The starting design is a nanobody (VHH) of 120 residues, numbered here sequentially along the chain: QVQLQESGGGLVQPGGSLRLSCTASESTVILVMMGWYRQISGKERELVARINYFGTKIDYSDSVKGRFTITRDNTKNTVYLQMNSLKRGDTAVYYCNAELLLRRGVEDIWGQGTQVTVSS
Its target is a carrier domain-containing protein from Bacteria, and the sequence used may be one domain of it: MNEEYILKRIEEVFQEVLEIKNFNEDLSMEVVPEWDSLKHLQLLVAVEKTFGIEIEFQKSLKMTSVKGMTEIISYYINK

In silico complex, binder last:
Amino acid sequence: MNEEYILKRIEEVFQEVLEIKNFNEDLSMEVVPEWDSLKHLQLLVAVEKTFGIEIEFQKSLKMTSVKGMTEIISYYINK
Amino acid sequence: QVQLQESGGGLVQPGGSLRLSCTASESTVILVMMGWYRQISGKERELVARINYFGTKIDYSDSVKGRFTITRDNTKNTVYLQMNSLKRGDTAVYYCNAELLLRRGVEDIWGQGTQVTVSS
């Protein structure tokens, strides 16, 4: 499973949870106003469902950017 | 800003039960994690139990699995620890912990601790 596939699936999750129209890999909680702590939790639930993975809490705290999400998802898929 | 208030500690005989409560002072804040750590005298603080906001992820230390139950009531911003089948080894100061996810990072918030003593 490659990074391009992971990013495409993350984009679908962002559209569903945040309704973001201009998705790109540089998005983060710092720059996306809609991405607050509640939405962060909702994104994590959607990610776990989409990829069929169970993310440890401490790693989930680092999933505050699309790049961070891609790295953590890749870790769990290749585990 | 956010303060944690613990209650429910005390003295109990081995095999007894206690219920700890911890309430956060701010009702409008999303605490992404709440939980309990303990410090046994002469040892480092260790995780006892933690629960995420939705109650879908719960972690217990191996030493308390099956005996302790963590629950959370988000309408009261309160986390509970039901401690059953208490052992002398459970004697410790129990600290409530909560994590607030800010745009720039995670902020950990700690209570002042409540003493649990298991003694015959």
């Amino acid at each position: 499973m490659n990074e391009e596939y992971i990013l495409k699936r993350i984009e679908e999750v962002f559209q569903e949870v945040l309704e973001i129209k201009n998705f790109n890999e540089d998005l983060s909680m710092e720059v996306v106003p809609e991405w607050d702590s509640l939405k962060h939790l909702q994104l994590l639930v959607a990610v776990e469902k989409t990829f069929g993975i169970e993310i440890e809490f401490q790693k989930s705290l680092k999933m505050t950017s699309v790049k961070g999400m891609t790295e953590i998802i890749s870790y769990y898929i290749n585990k | 800003q956010v303060q944690l208030q613990e209650s429910g500690g005390g003295l109990v005989q081995p095999g007894g039960s206690l219920r700890l409560s911890c309430t956060a002072s701010e009702s409008t804040v999303i605490l992404v994690m709440m939980g309990w750590y303990r410090q046994i005298s002469g040892k480092e603080r260790e995780l006892v139990a933690r629960i995420n906001y939705f109650g879908t992820k719960i972690d217990y230390s191996d030493s308390v699995k099956g005996r302790f139950t963590i629950t959370r009531d988000n309408t009261k911003n309160t986390v509970y620890l039901q401690m059953n089948s208490l052992k002398r080894g459970d004697t410790a100061v129990y600290y409530c912990n909560a994590e607030l996810l800010l745009r720039r990072g995670v902020e950990d918030i700690w209570g002042q601790g409540t003493q649990v003593t298991v003694s015959s």

In the starting model, all three CDR loops of the binder touched the target, mostly on helical residues with a few loop residues at the edges. From CDR1, the binder's Val32 rested against the target's Leu41 and its Met33 against Phe57. From CDR2, Arg50 also lay on Phe57, Tyr53 covered Leu41, and Phe54 sat against Leu38 and Leu41, while Lys57 formed a salt bridge with the target's Glu48. From CDR3, Leu101 reached Met29 and His40, Val106 met Leu61, and the side chain of Arg103 hydrogen-bonded to the target's backbone at Met29, Val32, Pro33 and Trp35 while also lying against Pro33. The site was therefore largely greasy, with one clear charged pairing at Glu48.

Nothing here was measured: the structures and the outcomes alike are computed. Each mutant was compared with the reference, meaning the best design up to that point, which at the outset was the starting design.

R50K+Y53K+E99V combined two CDR2 replacements with one in CDR3. The mutant was predicted to bind worse than the reference, which stayed in place. In the reference, Arg50 lay on the target's Phe57, Tyr53 on Leu41, and Glu99 only grazed Gln58 and Leu61. The mutant gave no dependable placement, so its new contacts cannot be read. One likely contributor is Lys53, whose charge suits a leucine surface poorly, but the three replacements were not separated.

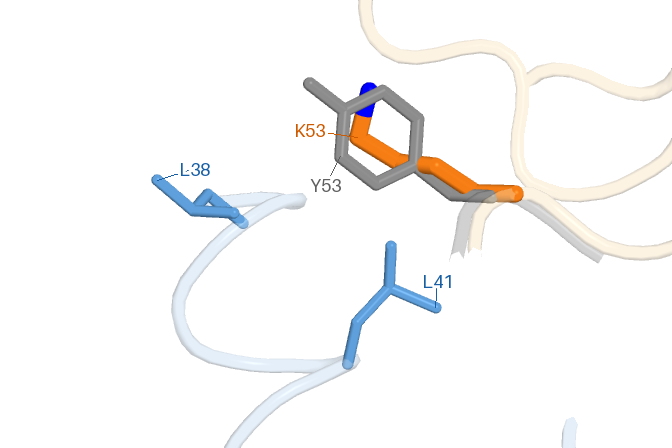
Close-up of Y53K, with the old side chain in gray, the new one in orange and the target's Leu38 and Leu41 in blue. Throughout, dashed lines are the polar contacts of just the one model drawn; the discussion ignores those that don't recur across predictions.

M33V+R104G+D108E touched CDR1 once and CDR3 twice. This mutant outperformed the reference in silico and replaced it, so all three replacements were carried forward. Val33 kept the contact with the target's Phe57 that Met33 had made. Gly104 gave up Arg104's slight touch on Glu30, residue 108 had no steady contact before or after, and Arg103 no longer lay against Pro33. These contacts show losses rather than gains, so they do not explain the improvement.

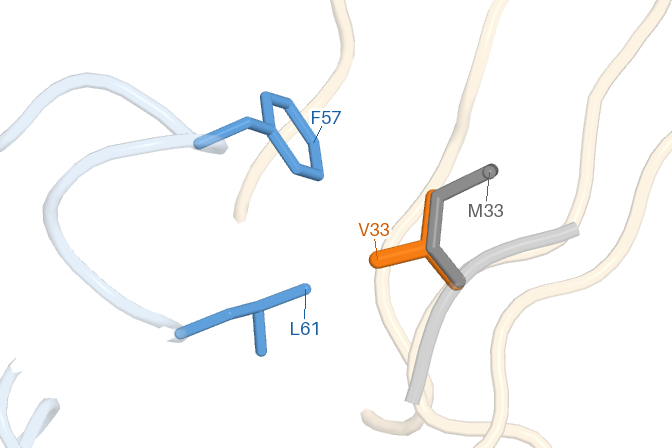
Close-up of M33V beside the target's Phe57 and Leu61.

R50I+Y53K changed two CDR2 positions. It was computed to be strongly unfavorable, and the reference was kept. Arg50 had been lying on the target's Phe57, and Tyr53 against Leu38 and Leu41; neither new side chain could be placed with any certainty. As before, a lysine facing two leucines is a plausible part of the problem, though Ile50 may share the blame.

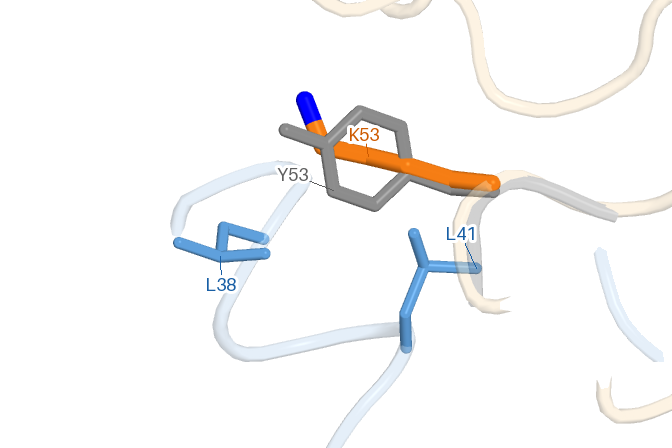
Close-up of Y53K, laid onto the reference's pose, with the target's Leu38 and Leu41.

R50K+F54T was another CDR2 pair. The mutant ranked far lower than the reference and was not adopted. It lost a trustworthy pose, and with it any clear view of what replaced Arg50 on the target's Phe57 or Phe54 on Leu38 and Leu41. Threonine is smaller and more polar than phenylalanine, so it probably offered those leucines less, but the pair leaves the effect of each replacement open.

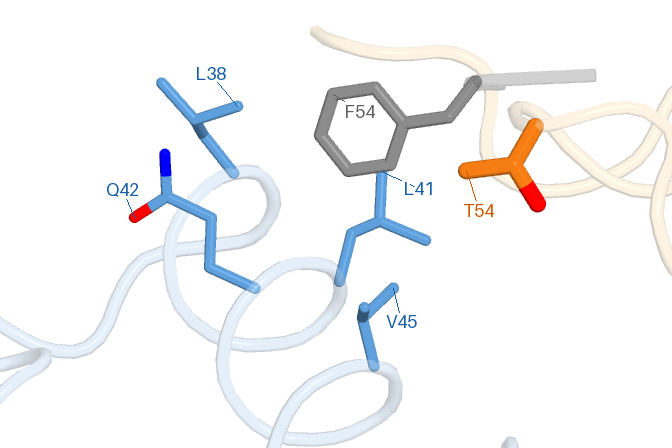
Close-up of F54T near the target's Leu38, Leu41, Gln42 and Val45.

V32L+R50W paired a CDR1 replacement with one in CDR2. It was predicted to bind much more weakly, leaving the reference unchanged. Val32 had been nestled against the target's Leu41 and Leu61, and Arg50 against Phe57. Both new side chains are hydrophobic, so a loss of greasy character does not account for the result. Their greater bulk at position 32, or the altered shape and charge at position 50, may have mattered; the model was too uncertain to tell.

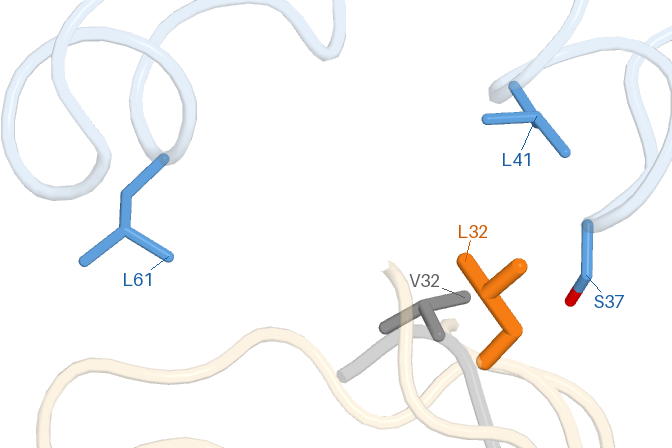
Close-up of V32L near the target's Ser37, Leu41 and Leu61.

R50I+Y53N returned to the same two CDR2 positions with a different partner for Ile50. The mutant underperformed in silico by a wide margin, and the reference stood. The reference contacts at stake were again Arg50 on the target's Phe57 and Tyr53 on Leu38 and Leu41. Asparagine is small and polar, which probably suits the two leucines less well than a tyrosine ring, but no reliable arrangement of the mutant was available to check this.

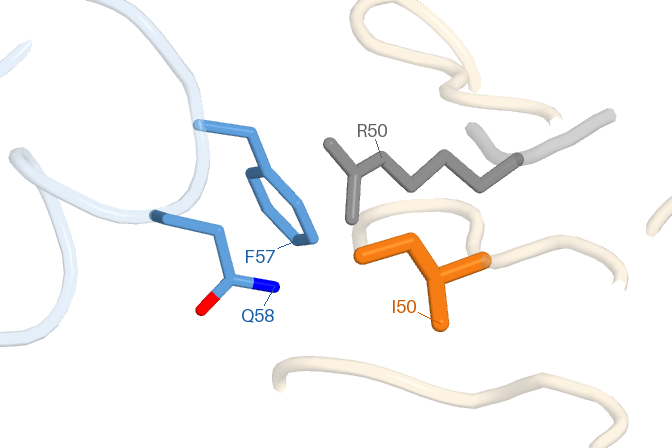
Close-up of R50I near the target's Phe57 and Gln58.

Y53T+D59N left Arg50 alone and altered two other CDR2 residues. It was predicted to bind far worse, so neither replacement was kept. Tyr53 covered the target's Leu38 and Leu41, while Asp59 lay beside Phe57. Threonine has no ring with which to cover the leucines, a likely weakness. Asn59 is close to aspartate in size but lacks its charge, and its share of the loss is unknown because the mutant had no settled pose.

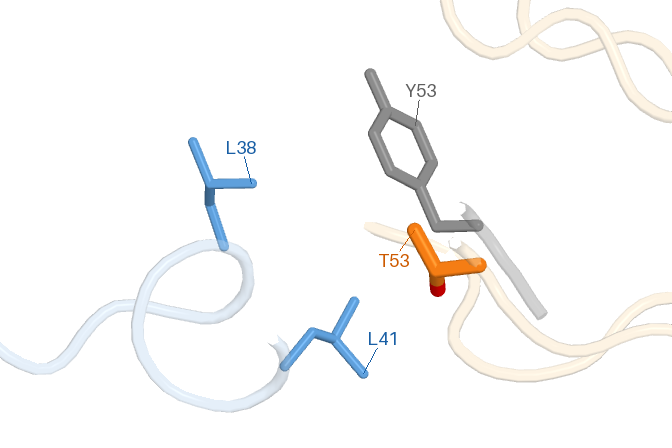
Close-up of Y53T near the target's Leu38 and Leu41.

N52Y was a single CDR2 replacement, so its effect stands by itself. The mutant ranked lower than the reference, which was retained. Asn52 had sat against the target's Phe57. Tyrosine is much larger, and it may simply have been too big for that spot; the mutant's placement was too uncertain to show where the ring went.

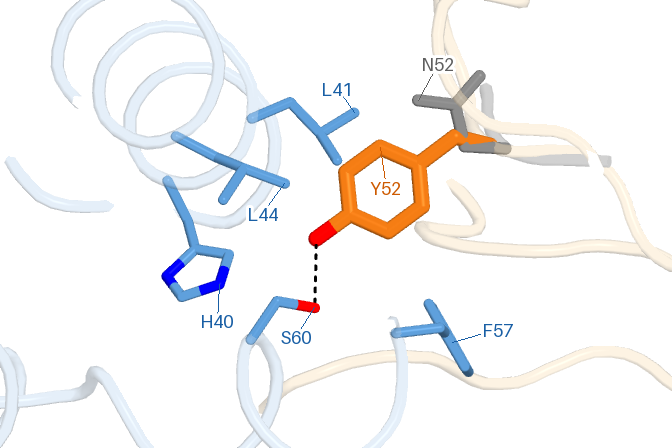
Close-up of N52Y near the target's His40, Leu41, Leu44, Phe57 and Ser60.

I58V, also a single CDR2 replacement, shortened one aliphatic side chain to another. It was predicted to bind about as well as the reference, and was not carried forward. Ile58 made only a glancing touch on the target's Phe57, and Val58 did the same. A small change in a minor hydrophobic contact would be expected to matter little.

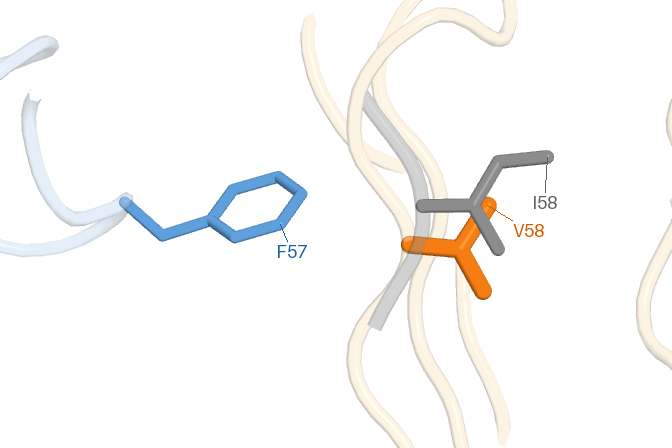
Close-up of I58V beside the target's Phe57.

I51D+Y53F placed an acid at one CDR2 position and removed only a hydroxyl at another. The mutant was computed to be highly unfavorable, and the reference remained. Ile51 had grazed the target's Phe57, and Tyr53 had covered Leu38 and Leu41. A negative charge next to Phe57 is the more obvious suspect, since Phe53 keeps the aromatic ring. Still, the pair cannot show whether the lost hydroxyl also counted, and the mutant's pose was not dependable.

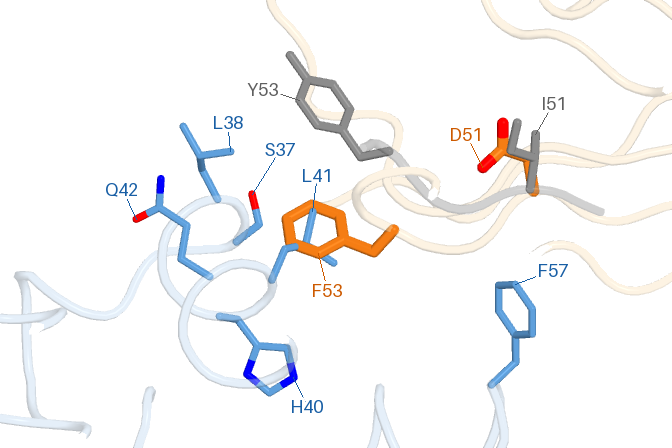
Close-up of Y53F and I51D, laid onto the reference's pose, with the target's Ser37, Leu38, His40, Leu41, Gln42 and Phe57.

Y53P+D59F+L101K spanned CDR2 and CDR3. This mutant ranked far below the reference and was set aside. The contacts put at risk were Tyr53 on the target's Leu38 and Leu41, Asp59 on Phe57, and Leu101 on Met29 and His40. Proline lacks tyrosine's aromatic ring, and Lys101 brings charge to a spot where a greasy side chain had been; either could have hurt. With three changes and no firm pose, the cause stays unresolved.

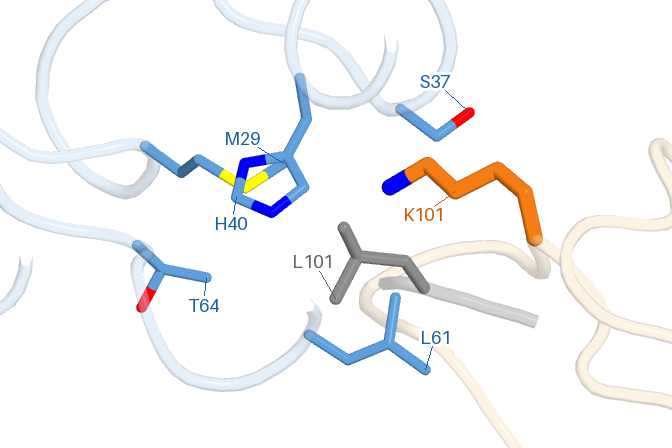
Close-up of L101K, laid onto the reference's pose, with the target's Met29, Ser37, His40, Leu61 and Thr64.

L100R+L101F altered neighboring residues in CDR3. It was predicted to bind more tightly than the reference and took its place, with both replacements carried forward. Phe101 kept Leu101's contacts with the target's Met29 and His40 and added Ser37, Leu61 and Thr64, along with a hydrogen bond from its own backbone to Ser37. Arg100, at a position that had made no steady contact, now brushed Ser37. Val32 also met Ser37, and Val33 met Leu61. In exchange, Phe54 left Leu38, and Arg103 lost its hydrogen bonds to the target's backbone at Met29 and Val32. The larger aromatic side chain at 101 probably helped by covering more surface, though Arg100 came with it.

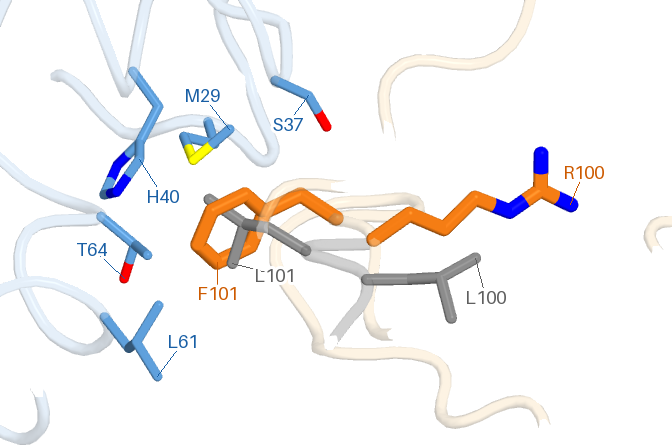
Close-up of L101F and L100R near the target's Met29, Ser37, His40, Leu61 and Thr64.

G105S was a lone CDR3 replacement. The mutant outperformed the reference in silico and became the new one, keeping Ser105. Neither Gly105 nor Ser105 made a steady contact with the target, so the interface offers no explanation. The improvement can be assigned to this replacement, but its cause cannot.

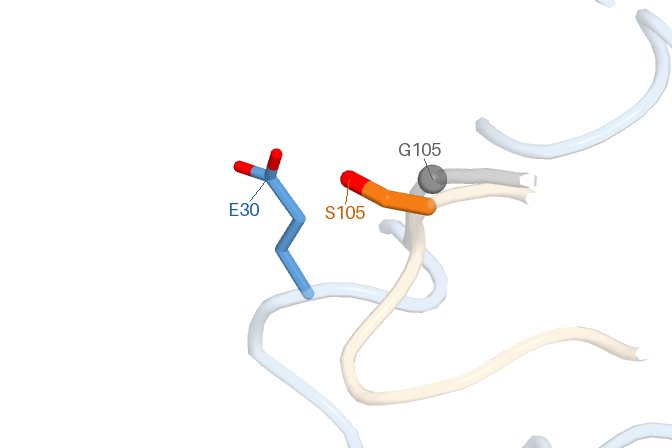
Close-up of G105S near the target's Glu30.

G104S changed the adjacent CDR3 residue, again alone. It was computed to be strongly unfavorable, and Gly104 was kept. What makes this instructive is that the contacts at 104 increased: glycine had only skimmed the target's Met29 and Glu30, whereas Ser104 lay against Glu30 and its side chain hydrogen-bonded to the backbone there. Meanwhile, Phe54 lost its contact with Val45. Perhaps even a small side chain is poorly accommodated at 104, so that the added hydrogen bond did not pay for itself.

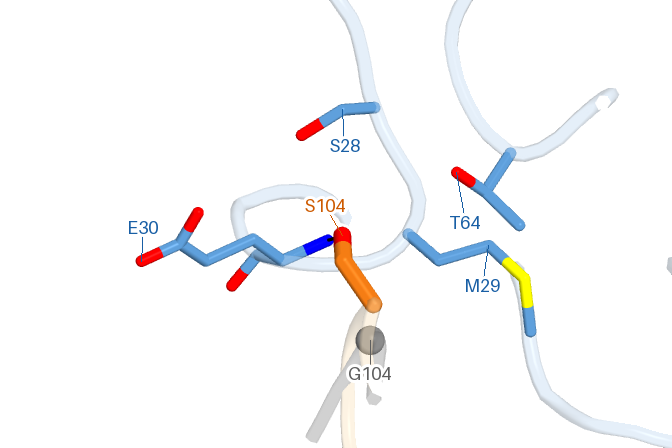
Close-up of G104S near the target's Ser28, Met29, Glu30 and Thr64.

F54I+G104Y joined a CDR2 replacement to one in CDR3. The mutant was predicted to bind much worse, and the reference held. Phe54 had been resting on the target's Leu41 and Val45, while Gly104 merely skimmed Met29 and Glu30. Ile54 is still hydrophobic, so the bulk of Tyr104 is the likelier difficulty, in keeping with G104S. That remains an inference, because the two were tested together and no clear pose emerged.

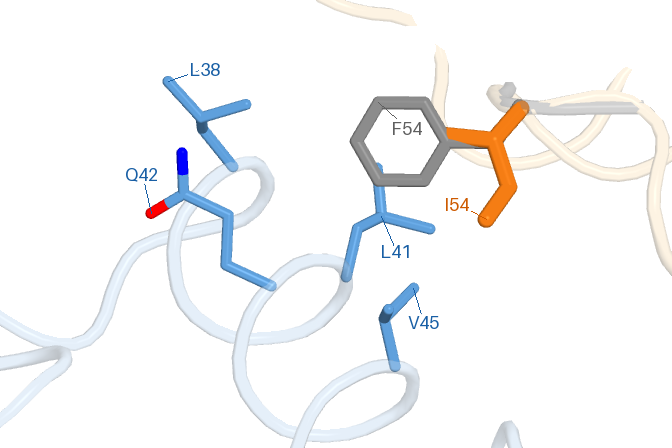
Close-up of F54I, laid onto the reference's pose, with the target's Leu38, Leu41, Gln42 and Val45.

E99G+G104R altered two CDR3 positions, restoring at 104 the arginine of the starting design. It ranked far lower than the reference, so Glu99 and Gly104 both stayed. Glu99 had made only a faint contact with the target's Leu61, and Gly104 its usual light one with Met29 and Glu30. Arginine could in principle attract the acidic Glu30, yet its size may have outweighed that. The lack of a reliable pose, and the change at 99, keep this tentative.

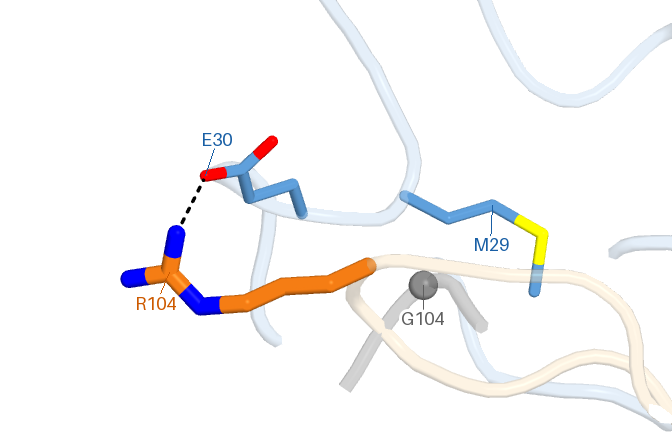
Close-up of G104R near the target's Met29 and Glu30.

F54L+V106P brought together one CDR2 and one CDR3 replacement. The mutant was predicted to bind better than the reference and succeeded it, carrying both forward. Leu54 held on to the target's Leu41 but gave up Phe54's contact with Val45. Residue 106 made no steady contact as valine or as proline. Leucine preserved the greasy character of position 54, but the contacts do not show where the gain came from, nor which replacement supplied it.

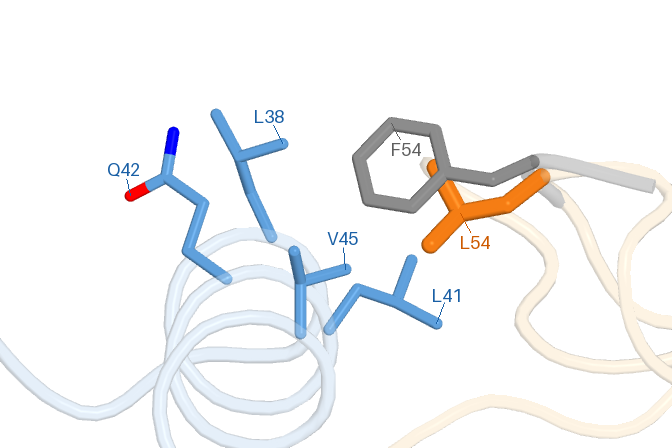
Close-up of F54L near the target's Leu38, Leu41, Gln42 and Val45.

I30L+Y53L changed one residue in CDR1 and one in CDR2. It was computed to be far less favorable than the reference, and neither replacement was adopted. Ile30 had touched the target's Ser37, and Tyr53 had covered Leu41. Leucine at 53 is greasy but has no aromatic ring, which may be part of the loss; Leu30 could also have contributed, and the mutant had no trustworthy placement.

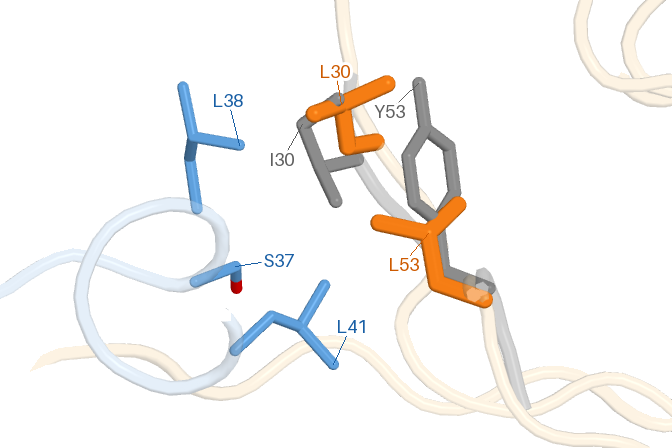
Close-up of I30L and Y53L, laid onto the reference's pose, with the target's Ser37, Leu38 and Leu41.

The best design overall was therefore the F54L+V106P mutant, which also carried M33V, R104G, D108E, L100R, L101F and G105S: QVQLQESGGGLVQPGGSLRLSCTASESTVILVVMGWYRQISGKERELVARINYLGTKIDYSDSVKGRFTITRDNTKNTVYLQMNSLKRGDTAVYYCNAERFLRGSPEEIWGQGTQVTVSS

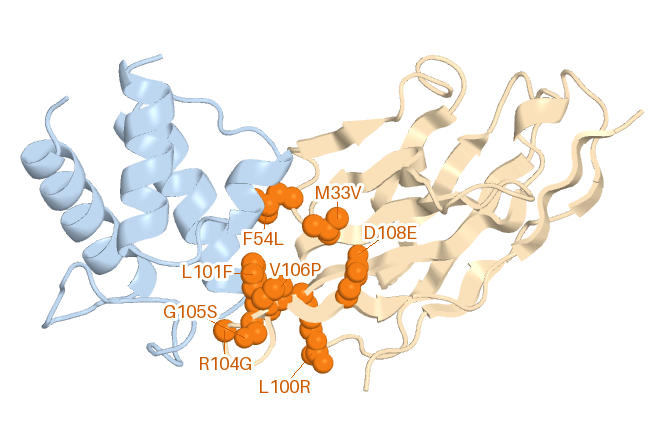
The whole final complex, with the target in pale blue, the binder in pale orange and the side chains that differ from the start as orange spheres.

This design was predicted to bind far better than the starting one, in a confidently modelled pose. For this target, the predictions favor a binder that covers the greasy patch around Leu41, Phe57 and Met29 while keeping its few polar contacts.

At the Leu41 end, they favor tyrosine at 53: lysine, asparagine, threonine, proline, leucine and even phenylalanine all accompanied losses, though always with other replacements. Position 54 appears to want a hydrophobic side chain, with leucine present in the best design. Around Phe57, the predictions favor keeping Val33, Arg50, Asn52 and Asp59. Only the warning against tyrosine at 52 comes from a replacement tested alone; every change at 50 or 59 had company. Position 58 tolerated either isoleucine or valine. Lys57, paired with the target's Glu48, was never varied, so keeping it is sensible but untested.

In CDR3, a large aromatic residue at 101 is favored for reaching Met29, Ser37, His40 and Thr64, with the caveat that Phe101 arrived alongside Arg100. Glycine is favored at 104, where serine alone was strongly unfavorable and tyrosine and arginine appeared only in losing pairs. Serine at 105 helped by itself, for reasons the contacts do not reveal. In CDR1, Ile30 and Val32 are best left as they are, since leucine at either position appeared only in mutants that ranked far lower.

The main things to avoid, then, are charged or small polar side chains facing the leucines, extra bulk at 52, and any side chain at 104. A new contact is also no guarantee of a better prediction, as the serine at 104 showed.